The starting design was a 115-residue nanobody (VHH) modelled against a transcriptional regulator of the TetR-AcrR family. Every structure and outcome described here came from computation, and none was measured in an experiment.

Target sequence: MSEPRAAGPSSGQFRGKATATMRLVGEGAQSASGLSHCRTNLSDNAGMTTSRPDAALRRRQILDAADEVFSEHGVNAPLELVVERAGLGRATLYRNFPDRLALMTALMARGLDGLERMAADLADRPEGLAILLHDVAEHIAQSAPLVDFWRSIGRAHPAVDAADRRAVSIFLPFVHRARDAGLCRADVDEEQVLLVIDMLGSCLRGNDEAERKRLAHRSADLLMQALGMQVPEGGTR

Starting nanobody: QLQLVESGGGLVQAGGSMRLSCAASRNISSDPVGWHRQAPGKQRELVAKIYYKYTDYADSVKGRFTISRDNTKNTVYLQMNSLKVEDTAVYYCAAENFLRGEQYWGQGTQVTVSS

Folding the sequences together gives this model.
């Protein structure tokens, strides 16, 4: 359920083609160099590609396709649908991801990479722990089929254990700062943080993505109160 | 795939107010969104950012500018009050999706503050 293709309004000159390449990415506005549009383009150029840019782009294309296919058809959808949706050859897909578990593990790792980048963006901000919990809440709500799958496998599975350890390492500096500043109960520990994240999964009972997002964020606020945290003032929704 | 369109810029006298809008082609309620500006000859700088319901501001605009979001319209606003000539710049909206490692920029809207 990650992203139904939102029907954005279009405002005339607004470019609306789908695409993602994305991004190659990242480039945005106009550019001088691809910064501006690049949400789609391409070219780096160089007569000689090097290193990893083309490989990274292909992996991103496959992961985006897998995310869409699993959200539309469930995590057991035939991988041939991922091949078709990615627009790459079968051999390219299987060379990068030998089987379904490899794809799903890579999708989980991508989510943790994003959480890690959010954590770095927050740096020493006092509200950092609260913001990370809401980011995880949003993540769970956007990725319902994949999250349901990983929750059903159980904590003993090596991939789940690895994800838990990684999540702890991302959260722990923020937990320590919050405790030191008196912004949460002194007894909050890593087990409680993991439990709170697991309890956010209750939002998956929502009937659509919008309901799941509302439930996830409401649950995050309640669980923050249980950890002795206050909702930060200021901020608008 | 995400498109951002800024609007609301123009000419305004010093001391005046102006509101910029950033309309998104899909729901961005969960994405961090920032307003940046670039004055002639200067580097682009972050002016204000909103993460879910938390906000952050550059020191030069604190107390004068307010970022807000209307999720029913997929729009983020920058309310600019007590404008100064130094606020003259092209203002850009940017949204980030950390889950996918994506960043999207609008094309910018000019704000000119005259004395």

Residues were numbered sequentially along each chain, without an antibody numbering scheme. All three of the binder's complementarity-determining regions (CDRs) met a largely helical target surface rich in charged residues. CDR1 reached target Glu138 and Gln142. CDR2 lay across target Met118, Ile131, His134 and His217, with salt bridges to Asp121 and Arg125. CDR3 rested on the target helix around Gly114 and Arg117 and extended to Arg60, Asp64 and Asp67. Each design was built from the best one so far, called the template, and compared with it.

## Design 1: p.Tyr52Ser and p.Arg100Leu

Binder Tyr52 in CDR2 lay against target His134 and His217. Binder Arg100 in CDR3 formed salt bridges with target Asp64 and Asp67, made a backbone hydrogen bond to Arg60 and sat near the like charge of Arg110.

The double substitution underperformed the template in silico and was dropped. No reliable pose emerged. Losing either the aromatic ring or the charge pairs could have been responsible, and the two effects could not be separated.

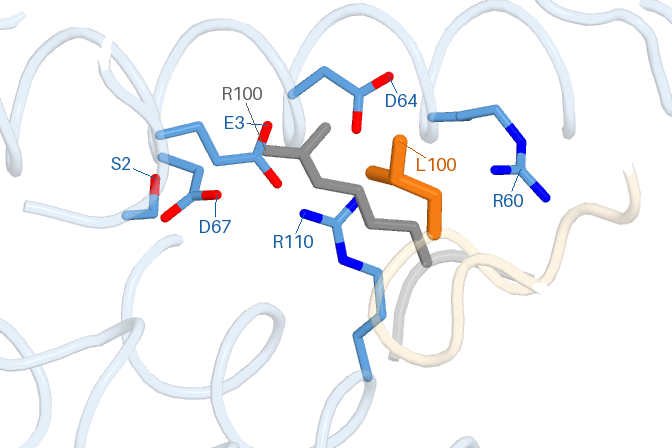
Binder p.Arg100Leu, with the old side chain in gray, the new one in orange, and target residues including Arg60, Asp64, Asp67 and Arg110 in blue. Here and below, any dashes link polar atoms that lie close in one sampled model; the text follows the consensus of the predictions, so the two can differ.

## Design 2: p.Lys53Pro

Binder Lys53 in CDR2 only grazed the target's tail, from Gly234 to Arg237. With proline there, the design underperformed by a wide margin in silico and could not be placed with confidence. Such faint contacts did not explain the loss. Proline restricts the backbone and lacks an amide hydrogen, so it may have distorted the loop carrying the neighbouring tyrosines.

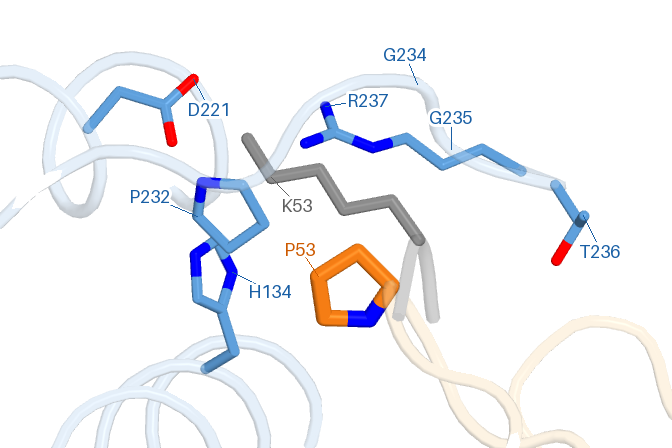
Binder p.Lys53Pro with target His134, Asp221, Pro232 and Gly234 through Arg237.

## Design 3: p.Ile50Tyr and p.Tyr104Glu

Neither binder Ile50 in CDR2 nor Tyr104 in CDR3 made a consistent contact with the target. In silico, the pair of substitutions underperformed the template, and the binding geometry was uncertain. The contacts offered no explanation, although either change might have disturbed the nanobody's own packing beneath its loops.

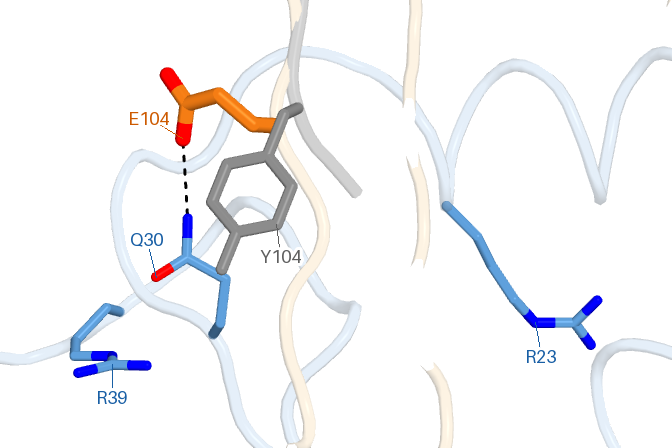
Binder p.Tyr104Glu with target Arg23, Gln30 and Arg39.

## Design 4: p.Tyr54Asn

The ring of binder Tyr54 in CDR2 rested on target Ile131 and Pro232. The asparagine design underperformed heavily in silico and yielded no dependable pose. A short, polar amide probably could not cover these nonpolar side chains as the large ring had.

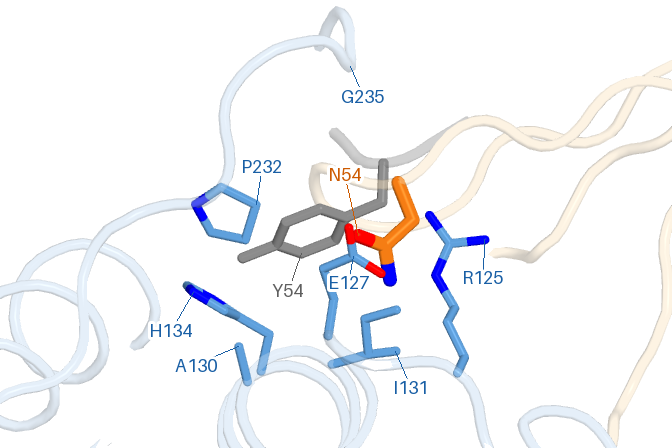
Binder p.Tyr54Asn with target Glu127, Ile131, His134 and Pro232.

## Design 5: p.Lys49Leu

Binder Lys49 in CDR2 formed a salt bridge with target Asp121. Leucine underperformed in silico, so the starting design remained the template. The variant's position on the target was unresolved, but the likely cost was leaving that target carboxylate without its positive partner.

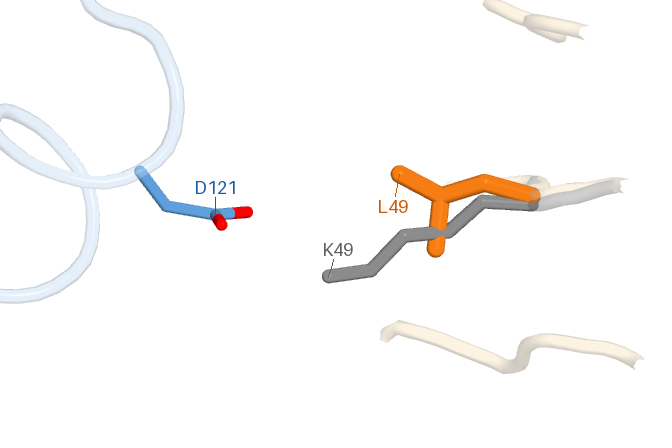
Binder p.Lys49Leu with target Asp121.

## Design 6: p.Pro32Ser and p.Lys53Arg

Binder Pro32 in CDR1 lightly touched target Met118, while binder Lys53 skimmed the target's tail. Together, the substitutions outperformed the template by a wide margin in silico, and both were carried forward.

The pose shifted. Binder Arg53 formed a salt bridge with target Asp221, hydrogen-bonded to His134 and lay against Pro232, whereas binder Ser32 had no lasting target contact. Binder Tyr51 gave up its hydrogen bond to target Asp121 and its contact with Leu122, and instead packed against and hydrogen-bonded to Asp135. Arginine's long reach and broad guanidinium group plausibly suited this site better than lysine's amine. However, removing the proline may also have helped the binder settle, and neither substitution was tested alone.

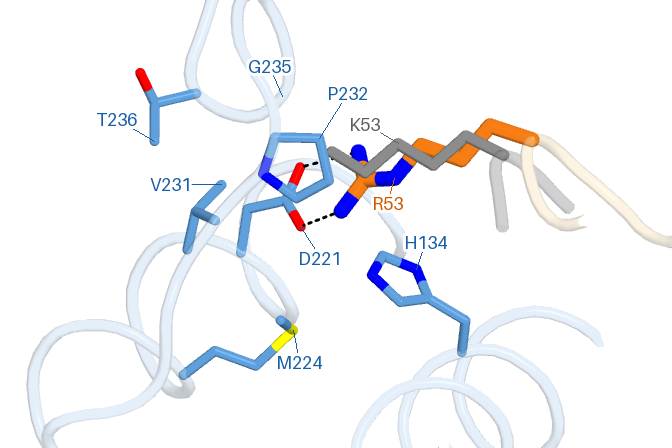
Binder p.Lys53Arg with target His134, Asp221, Pro232 and Gly235.

## Design 7: p.Lys49Tyr and p.Asp56Trp

In the new template, binder Lys49 still paired with target Asp121, and binder Asp56 in CDR2 only brushed target Arg125. The design with two new aromatic residues underperformed severely in silico and gave no trustworthy pose. As in design 5, loss of the salt bridge was a likely contributor, and extra bulk at either position may have added to the cost.

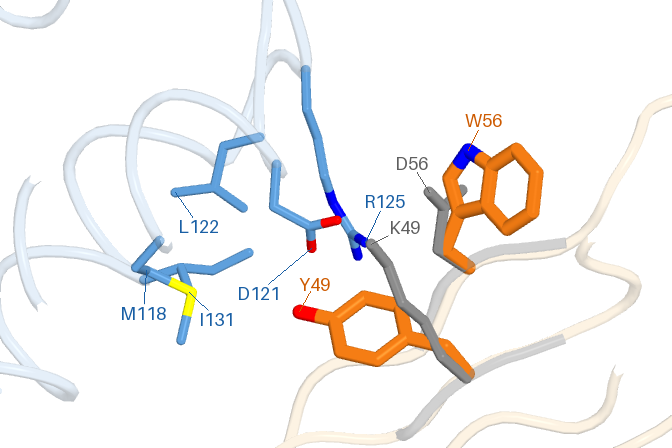
Binder p.Lys49Tyr and p.Asp56Trp with target Met118, Asp121, Leu122, Arg125 and Ile131.

## Design 8: p.Ser30Phe

Binder Ser30 in CDR1 hydrogen-bonded to target Glu138 and Lys213. In silico, phenylalanine underperformed serine by a long way, and the complex could not be modelled confidently. A small hydroxyl can both donate and accept hydrogen bonds. A bulky nonpolar ring probably fitted poorly beside those two charged groups.

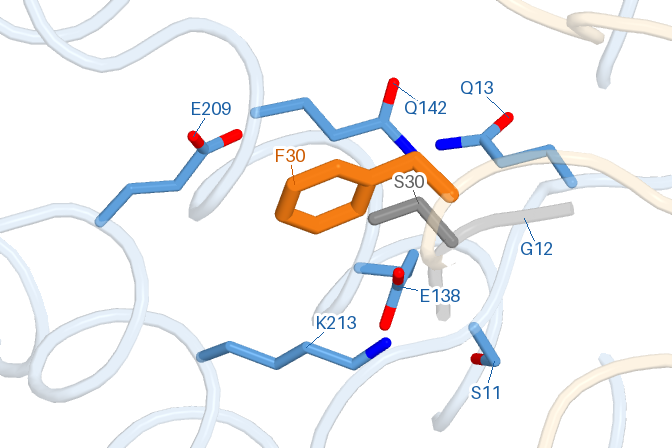
Binder p.Ser30Phe with target Glu138, Gln142, Glu209 and Lys213.

## Design 9: p.Phe98Tyr

Binder Phe98 in CDR3 lay over target Gly114, Arg117 and Met118 and made a backbone hydrogen bond to Arg117. The tyrosine design outperformed the template in silico and replaced it.

In a shifted pose, binder Tyr98 kept the backbone bond and the packing against target Arg117 and Met118. It also touched and hydrogen-bonded to target Asp121. The gain probably came from adding a hydroxyl while preserving the ring, and it appeared even though binder Glu96 now sat near the like charge of that same aspartate.

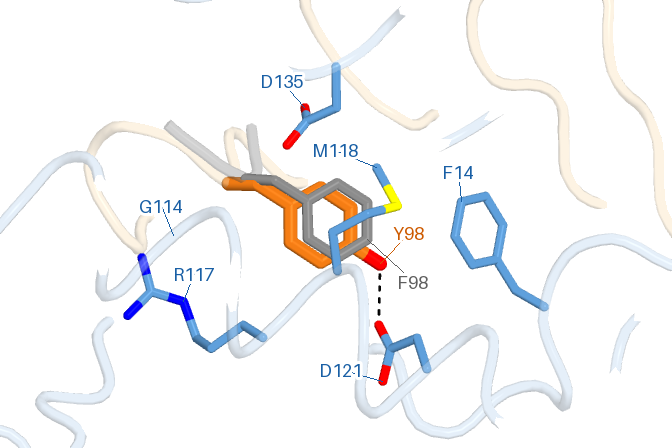
Binder p.Phe98Tyr with target Gly114, Arg117, Met118 and Asp121.

## Design 10: p.Glu102Ala

Binder Glu102 in CDR3 sat close to target Asp64, which was also negatively charged. Alanine outperformed glutamate in silico, and this design became the template.

Binder Ala102 made only a glancing contact with target Arg60, but the pose adjusted. Binder Glu96 gained a salt bridge with target Arg117, and binder Arg100 gained packing against target Arg110 and a hydrogen bond to Gln142. Relief of charge repulsion likely let CDR3 seat more favorably, with the new interactions forming elsewhere along the loop.

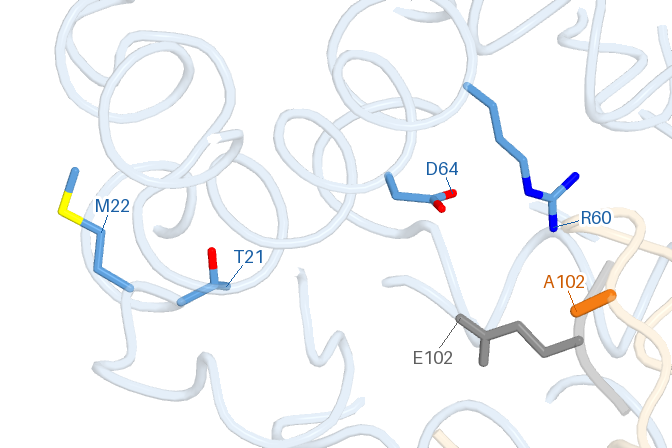
Binder p.Glu102Ala with target Arg60 and Asp64.

## Design 11: p.Gly101Gln

Binder Gly101 in CDR3 hydrogen-bonded through its backbone to target Arg60. The glutamine design roughly matched the template in silico, and glycine was retained.

Binder Gln101 kept the backbone bond, leaned on target Asp113 and hydrogen-bonded to Arg117. As the pose moved, however, binder Tyr54 lost its packing with target His134, and binder Arg100 lost its packing with target Arg110. The gains and losses may have cancelled out.

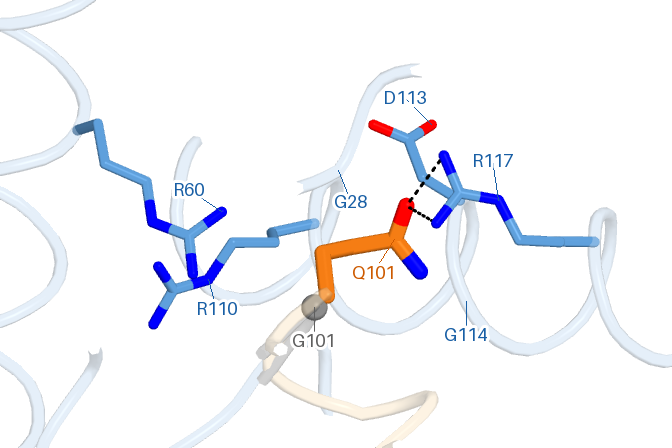
Binder p.Gly101Gln with target Arg60, Arg110, Asp113 and Arg117.

## Design 12: p.Tyr54Gln and p.Leu99Asp

Binder Tyr54 now rested against target Glu127, Ile131 and His134, and binder Leu99 in CDR3 against target His139 and Gln142. This pair of substitutions greatly underperformed the template in silico, leaving no well-defined pose. Both replaced a packing side chain with a more polar one. Design 4 suggested that losing the tyrosine could have been enough, so the share due to aspartate remained unknown.

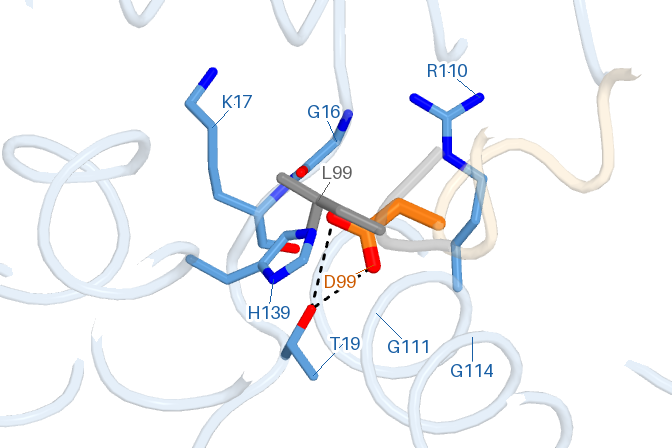
Binder p.Leu99Asp with target Arg110, Gly111, Gly114 and His139.

## Design 13: p.Arg53Asp

Binder Arg53 paired with target Asp221, lay against Pro232, and hydrogen-bonded to His134 and the backbone of Gly235. With the charge reversed, the design underperformed sharply in silico.

The nanobody adopted a different pose, in which its Asp53 merely grazed target Arg5. Aspartate was probably too short to reach the former partners and would have been repelled by target Asp221. This supported a role for the arginine in design 6, without showing what p.Pro32Ser had contributed.

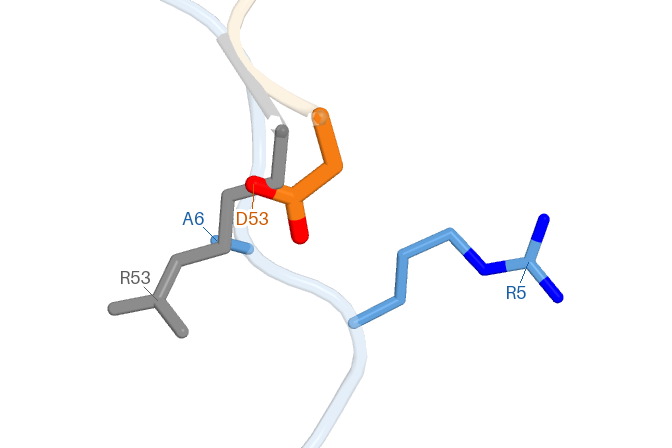
Binder p.Arg53Asp with target Arg5 and Ala6.

## Design 14: p.Tyr54His

Histidine replaced binder Tyr54, which contacted target Glu127, Ile131 and His134. In silico, the design underperformed the template by a large margin and was set aside.

The binder took up another pose, and its His54 packed only against target Ile131. Aromatic character alone was apparently insufficient. Taken with the asparagine and glutamine designs, this suggested that the site favored tyrosine's larger, more hydrophobic ring.

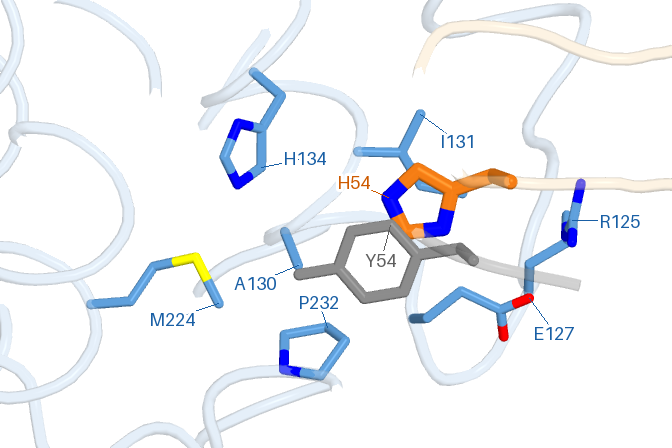
Binder p.Tyr54His with target Glu127, Ile131, His134 and Pro232.

## The final template

Design 10 was the best overall, carrying p.Pro32Ser, p.Lys53Arg, p.Phe98Tyr and p.Glu102Ala. It far outperformed the starting design in silico, and its interface was predicted with confidence.

Final nanobody: QLQLVESGGGLVQAGGSMRLSCAASRNISSDSVGWHRQAPGKQRELVAKIYYRYTDYADSVKGRFTISRDNTKNTVYLQMNSLKVEDTAVYYCAAENYLRGAQYWGQGTQVTVSS

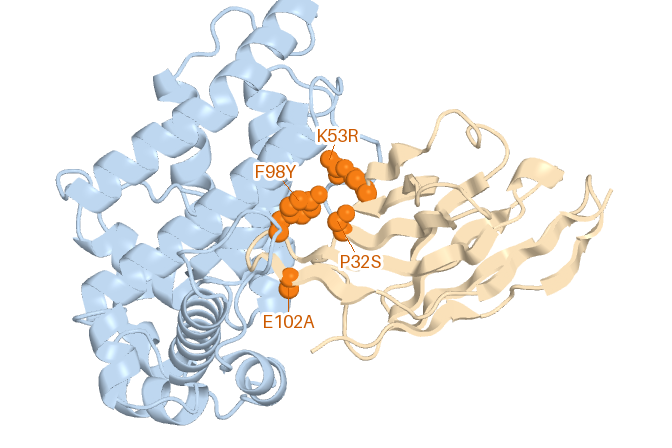
The whole final complex, with the target in pale blue, the binder in pale orange and the side chains that differ from the start as orange spheres.

In CDR2, the predictions favored a combination of positive charge and large aromatic rings. Binder Arg53 reached target Asp221 and His134, and binder Tyr54 covered target Ile131. Binder Tyr51 and Tyr52 extended that packing, although neither was varied alone. Lysine, which could pair with target Asp121, was preferred at binder position 49. In CDR1, a small polar serine at position 30 suited target Glu138 and Lys213.

In CDR3, the predictions favored tyrosine at position 98, for packing plus a hydrogen bond to target Asp121, and a small neutral residue at position 102. Binder Leu99 lay against target His139 and binder Arg100 paired with target Asp67, though each was changed only alongside another residue. The models argued against proline or a negative charge at binder position 53, smaller polar residues at 54, a bulky nonpolar ring at 30, loss of the positive charge at 49, and an acidic side chain at 102 near target Asp64.